User: The target is a type II toxin-antitoxin system VapC family toxin from Actinomycetes.

Target sequence: MTGLLLDTHVVLWLLDGSPRLGERARERITAGEVVFFSGASAWEMSIKANLGKLALPADLDEVIERSGLRDLPVTRRHALASGHTVLPHRDPFDAILVAQATAERLTLLTADEKLLSALPGAVDATR

Starting nanobody, numbered sequentially: QVQLQESGGGLVQAGGSLRLSCAASGTIYLPLIMGWYRQAPGKERELVASISVLGTTNYADSVKGRFTISRDNAKNTVYLQMNSLKPEDTAVYYCAVAFRVPGGGGERYYYWGQGTQVTVSS

Advisor: All structures and binding effects described here come from computational prediction, not from experiments.

User: What do the binder substitutions p.Ile28Glu, p.Ser52Asn and p.Gly105Thr do?

Advisor: Predicted binding is greatly reduced, and the starting design remains the reference. Originally, Ile28 in CDR1 makes a backbone hydrogen bond to target Arg66, and Ser52 in CDR2 hydrogen-bonds to target Asp16. The mutant has no reliable placement, so its contacts offer no explanation.

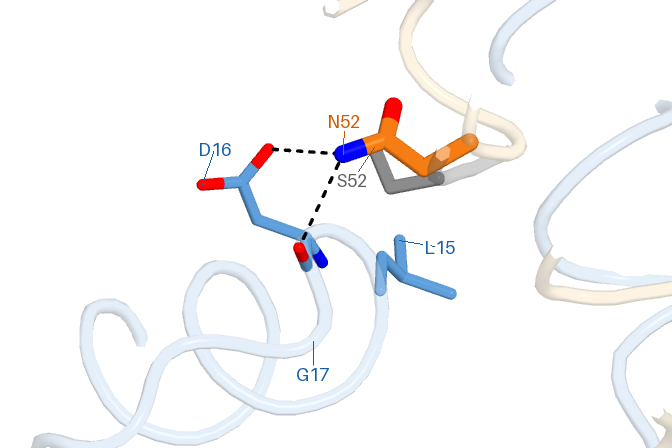
p.Ser52Asn near target Leu15, Asp16 and Gly17, with the old side chain gray, the new orange and target residues blue. These views use one predicted model apiece and draw its polar contacts as dashes; the text follows the consensus of the predictions, so the two can differ.

User: What about p.Ile28Asp with p.Gly104Tyr?

Advisor: Predicted binding is essentially unchanged, so neither is kept. Asp28 retains the bond to target Arg66, as a backbone interaction allows, and Tyr104 in CDR3, like the glycine, only grazes the target.

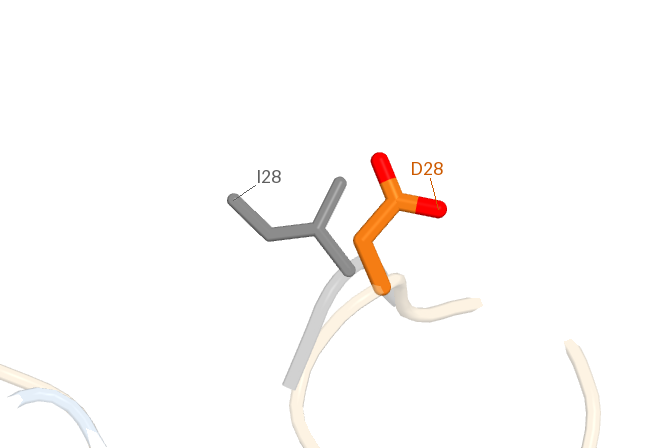
p.Ile28Asp, with no target residue close enough to draw.

User: And p.Gly104Ser with p.Arg108Trp?

Advisor: The pair reduces predicted binding and is dropped. Ser104 stays peripheral. Unlike the arginine, Trp108 rests against target Leu14 and Thr30, but binder Leu32 loses Leu14 and binder Tyr29 loses target Gly68. The bulky ring may displace existing packing.

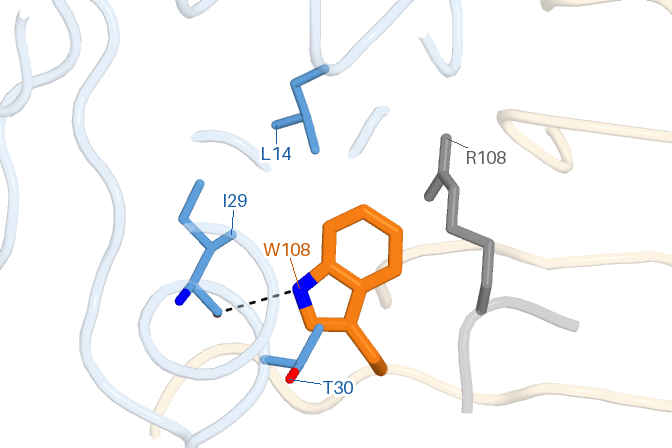
p.Arg108Trp near target Leu14, Ile29 and Thr30, with the old binder laid onto the new pose.

User: How do p.Leu32Ile and p.Val53Ile compare?

Advisor: They leave predicted binding about unchanged, and the reference stands. Binder residue 32 trades target Leu14 for Leu15, and Ile53 adds target Ser67, while binder Leu30 loses target Val63. These similar hydrophobic side chains seem merely to redistribute contacts.

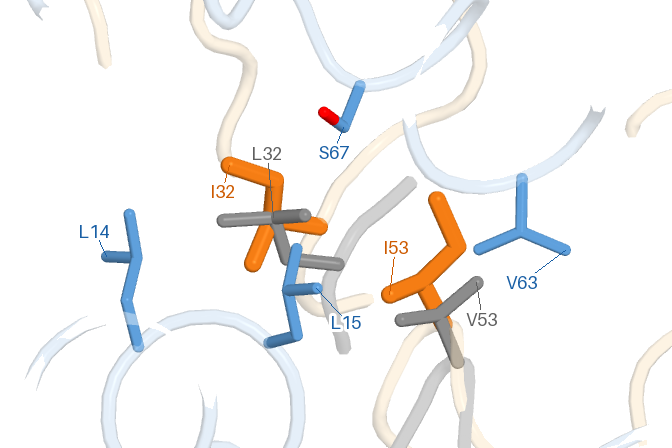
p.Val53Ile and p.Leu32Ile near target Leu14, Leu15, Val63 and Ser67.

User: What happens with p.Ser52Phe, p.Thr56Arg and p.Arg100Val?

Advisor: Predicted binding is improved, making this mutant the reference. Phe52 gives up a hydrogen bond to lie against target Asp16 and Gly17. Where threonine hydrogen-bonded to Asp16, Arg56 forms a salt bridge and bonds to both residues' backbones. Val100 sheds arginine's bonds to the target backbone and sits lightly by target Leu14, Ser67 and Leu69. The pose shifts, and no single substitution can be credited.

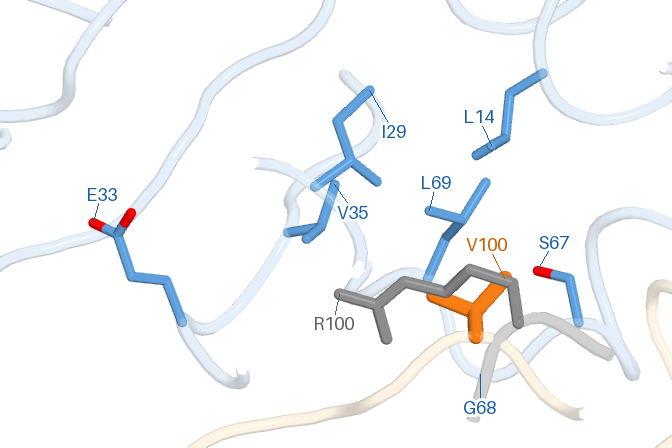
p.Arg100Val near target Leu14, Ile29, Val35 and Leu69.

User: What follows from p.Val101Gly and p.Tyr109Asn?

Advisor: Together they improve predicted binding and join the reference. Neither old CDR3 residue had a stable contact. Now Gly101 makes a backbone-to-backbone hydrogen bond with target Ile29, and Asn109 hydrogen-bonds to target Thr30. Glycine's flexibility may let the loop approach this helix.

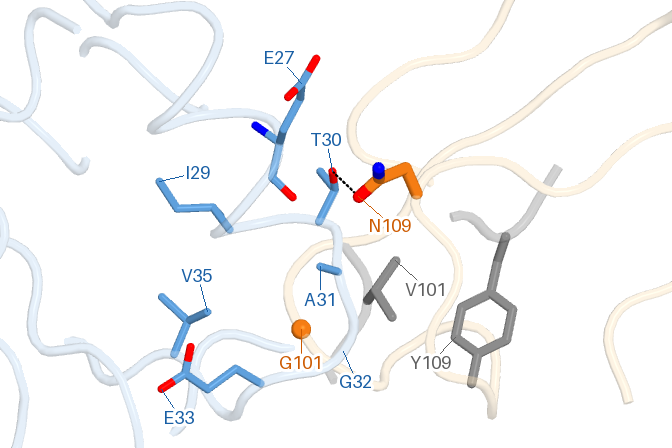
p.Val101Gly and p.Tyr109Asn near target Glu27, Ile29 and Thr30.

User: And p.Val53Leu with p.Pro102Leu?

Advisor: Predicted binding is effectively unchanged, so both are left behind. Leu53 keeps target Val63 but exchanges Leu15 for Ser67. Leu102 replaces proline's packing against target Val34 with a backbone bond to target Ala31. Gains and losses appear to balance.

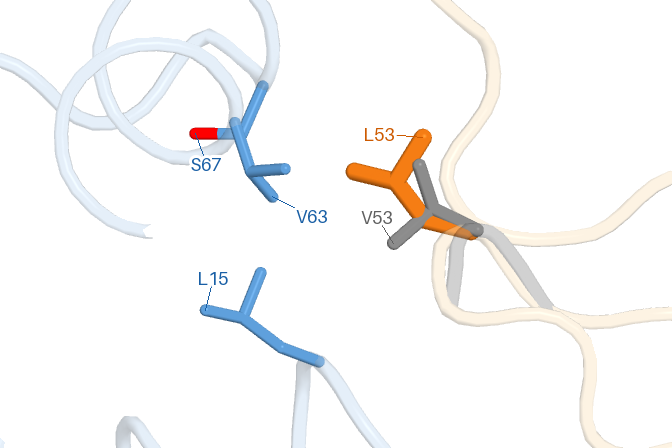
p.Val53Leu near target Leu15, Val63 and Ser67.

User: What do p.Leu30Tyr, p.Phe52Lys and p.Val53Asp do?

Advisor: They greatly reduce predicted binding and are discarded. The binder adopts a different pose, with Tyr30 leaving target Arg66 for Gly17. Lys52 and Asp53 form salt bridges with target Glu27 and Arg26, respectively, which apparently cannot replace the former packing around target Leu15, Asp16 and Val63.

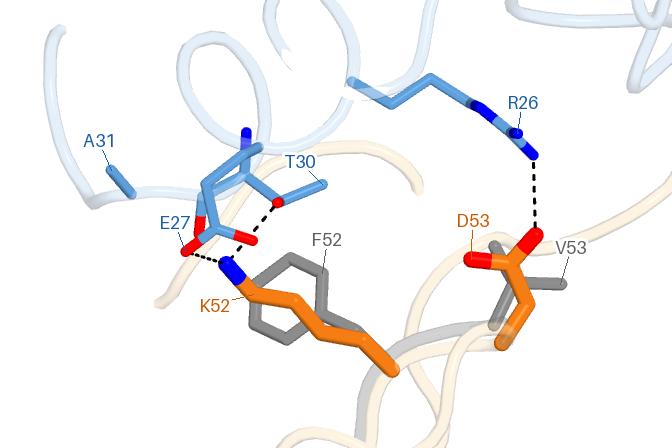
p.Phe52Lys and p.Val53Asp near target Arg26, Glu27 and Thr30, with the old binder laid onto the new pose.

User: How about p.Phe99Lys, p.Arg108Val and p.Asn109Ile?

Advisor: Again predicted binding is greatly reduced, and the reference stays. Isoleucine's side chain cannot reproduce Asn109's hydrogen bond to target Thr30, while binder Phe99 and Arg108 had little contact to lose. The model finds no dependable pose, leaving the cause uncertain.

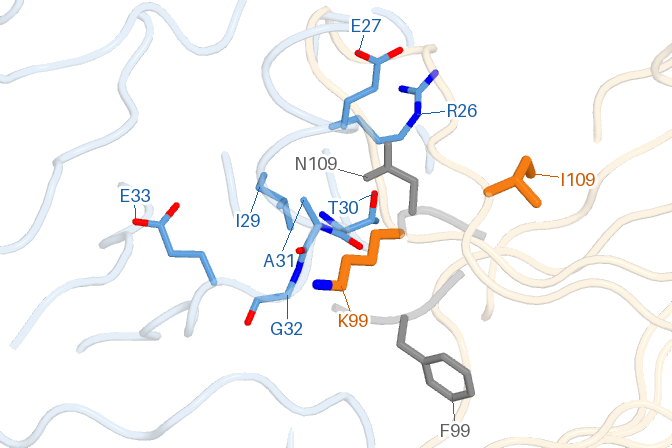
p.Asn109Ile and p.Phe99Lys near target Ile29 and Thr30, with the mutant laid onto the earlier pose.

User: What if p.Phe52Ser and p.Val100Arg restore those original residues?

Advisor: Predicted binding is reduced, so both reversions are rejected. Ser52 regains its bond to target Asp16 but loses phenylalanine's contacts with target Gly17 and Arg26. Arg100 bonds to the target's Ile29 backbone but lacks valine's contact with Leu69, and the pose shifts. At least one of the two hydrophobic residues evidently matters.

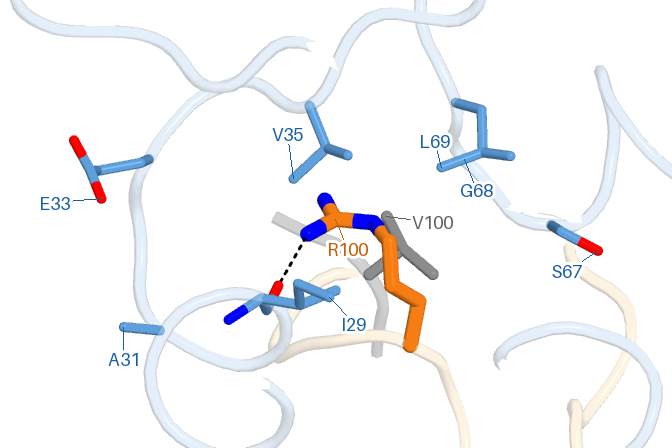
p.Val100Arg near target Ile29, Val35 and Leu69.

User: And p.Arg56Tyr with p.Asn109Tyr?

Advisor: A large reduction in predicted binding rules them out. Tyr56 still lies against target Asp16 and Gly17, without the salt bridge or hydrogen bonds. Tyr109 likewise touches target Thr30 without bonding to it. Packing seems a poor replacement for these polar links.

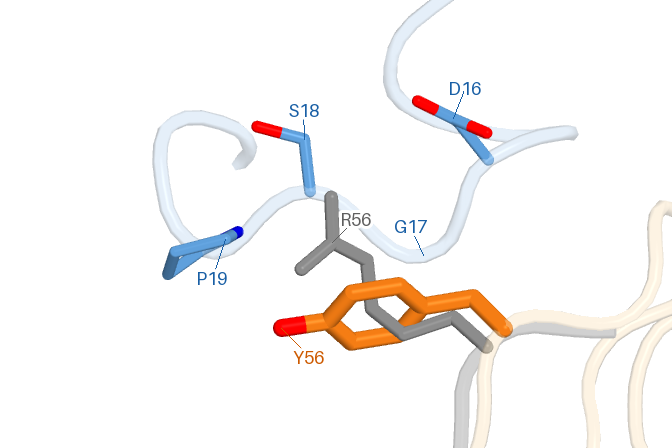
p.Arg56Tyr near target Asp16, Gly17, Ser18 and Pro19.

User: What comes of p.Leu54Ser and p.Gly101Leu?

Advisor: Predicted binding is greatly reduced, and neither carries forward. Ser54 hydrogen-bonds to target Asp16 but is small and polar, losing leucine's hydrophobic contacts with target Leu15, Pro57 and Val63. Leu101 loses the backbone bond to target Ile29. Either loss could be responsible.

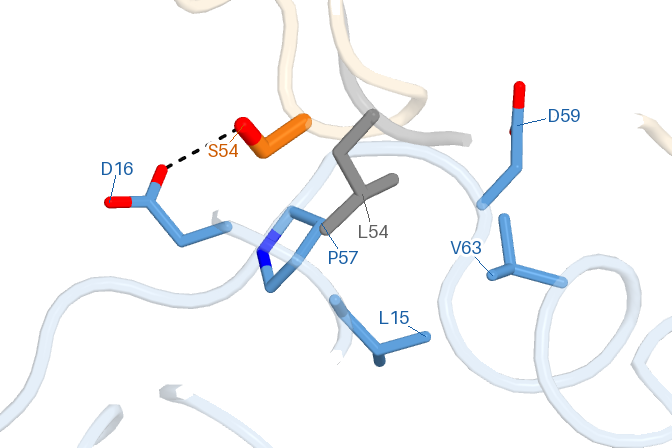
p.Leu54Ser near target Leu15, Asp16, Pro57 and Val63.

User: How do p.Val53Asp, p.Arg56Thr and p.Pro102Thr fare?

Advisor: This mutant's predicted binding is greatly reduced, so the reference holds. Asp53 loses target Leu15 and puts a charge beside hydrophobic target Val63, probably a poor match. Thr56 hydrogen-bonds to target Asp16 but cannot form a salt bridge, and Thr102 lets go of target Val34.

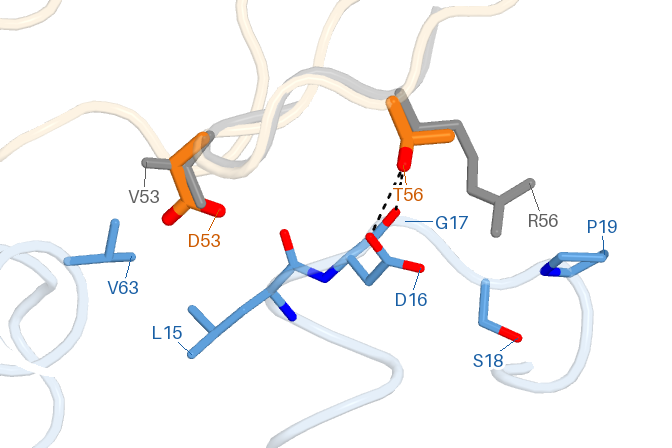
p.Arg56Thr and p.Val53Asp near target Leu15, Asp16 and Val63.

User: And p.Leu32Tyr with p.Phe99Leu?

Advisor: These reduce predicted binding and are not retained. Tyr32 keeps target Leu14 but swaps Leu15 for Thr30, perhaps fitting the leucine pair less well than an aliphatic side chain. Leu99, like phenylalanine, only brushes target Ile29 and Thr30.

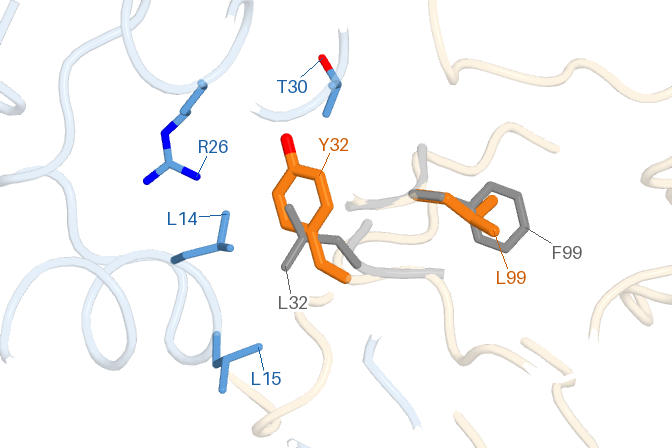
p.Leu32Tyr and p.Phe99Leu near target Leu14, Leu15 and Thr30.

User: What do p.Tyr29Phe and p.Leu30Phe do?

Advisor: With these, predicted binding is improved, and the mutant becomes the reference. Binder Phe29 adds target Arg66 to its Gly68 contact. Phe30 keeps the backbone bond with Arg66 and extends its packing to target Glu62 and Val63. The rings plausibly cover this helix more fully, though their contributions are not separated.

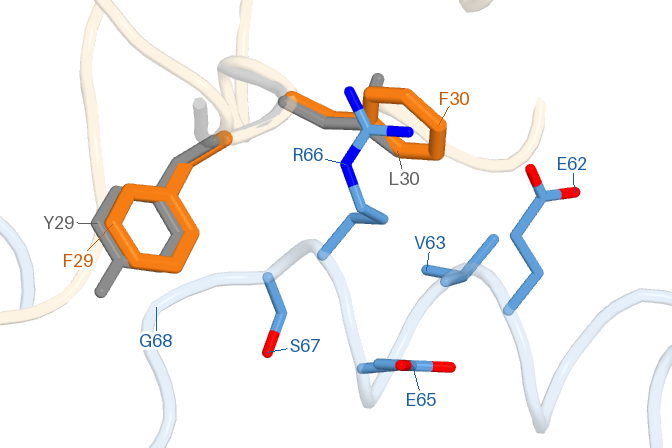
p.Leu30Phe and p.Tyr29Phe near target Glu62, Val63, Arg66 and Gly68.

User: How about p.Phe29His and p.Gly104Ile?

Advisor: Predicted binding is reduced, so neither is adopted. The more polar His29 keeps the same target partners, but Ile104 loses glycine's faint contacts. Nearby, binder Gly105 and Asn109 lose their previous hydrogen bonds to target Thr30, although Asn109 gains a backbone one. A disturbed CDR3 may contribute.

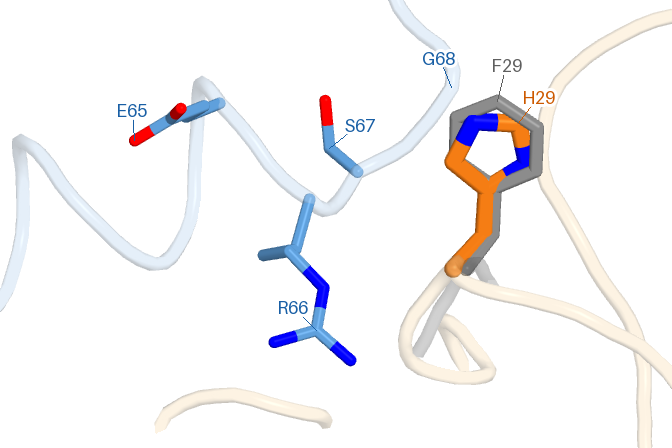
p.Phe29His near target Glu65, Arg66, Ser67 and Gly68.

User: And p.Phe29Val with p.Phe52Asn?

Advisor: They greatly reduce predicted binding and are set aside. Both remove rings, one from target Arg66 and Gly68, the other from target Asp16, Gly17 and Arg26. Lost packing is a plausible cause, but no credible pose emerges to confirm it.

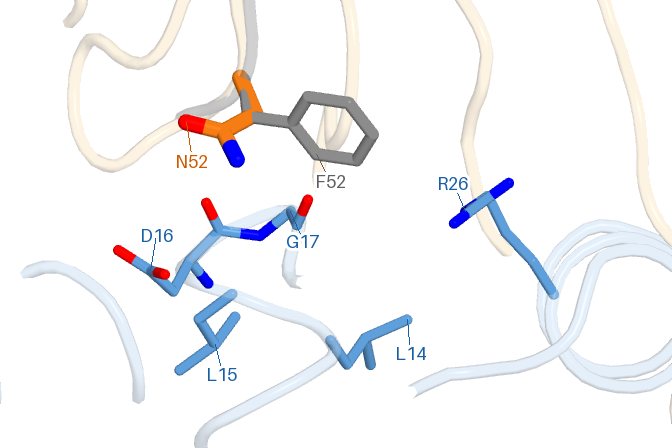
p.Phe52Asn near target Asp16, Gly17 and Arg26, with the mutant laid onto the earlier pose.

User: What about p.Leu32Lys with p.Asn109Thr?

Advisor: Predicted binding is greatly reduced, leaving the reference in place. Lys32 brings a charge beside target Leu14 and loses Leu15. Thr109, though polar, retains none of asparagine's contacts with target Glu27, Thr30 and Ala31. Binder Arg56 also loses its salt bridge, suggesting that the disruption spreads.

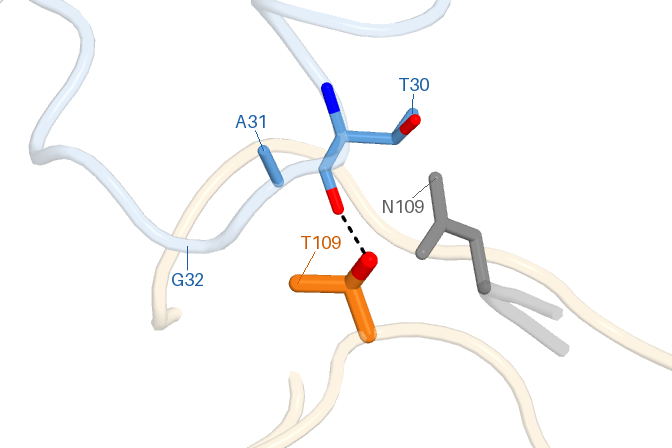
p.Asn109Thr near target Thr30, Ala31 and Gly32, with the old binder laid onto the new pose.

User: Which design is best overall, and what does this target want?

Advisor: The best carries p.Tyr29Phe, p.Leu30Phe, p.Ser52Phe, p.Thr56Arg, p.Arg100Val, p.Val101Gly and p.Tyr109Asn. Its predicted binding is greatly improved over the start, with a confidently modelled interface.

Final sequence: QVQLQESGGGLVQAGGSLRLSCAASGTIFFPLIMGWYRQAPGKERELVASIFVLGRTNYADSVKGRFTISRDNAKNTVYLQMNSLKPEDTAVYYCAVAFVGPGGGGERNYYWGQGTQVTVSS

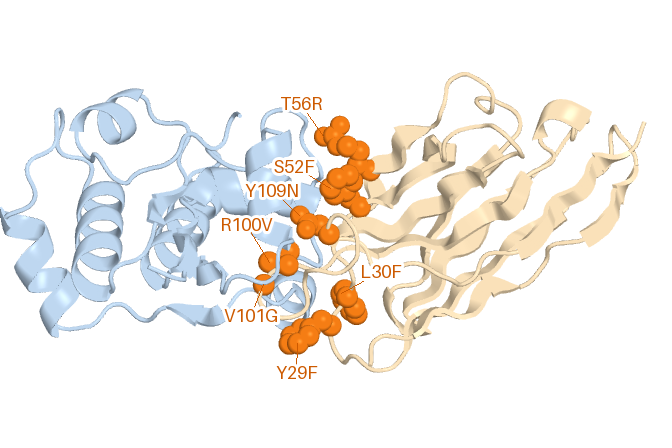
The final complex, with the target pale blue, the binder pale orange and side chains that differ from the start as orange spheres.

The predictions favor phenylalanines at binder positions 29 and 30 around target Arg66, and aliphatic residues at 32, 53 and 54 against the hydrophobic patch of target Leu14, Leu15 and Val63. At target Asp16 and Gly17, they favor binder Phe52 for packing and Arg56 for a salt bridge. In CDR3, they favor Val100 against target Ile29, Val35 and Leu69, Gly101 for a close backbone approach, and Asn109 for hydrogen bonds to target Glu27 and Thr30.

They disfavor charges at binder positions 32 and 53, small polar residues at 52 and 54, and replacing Arg56, Gly101 or Asn109. Because the substitutions come in groups, each individual preference remains an inference.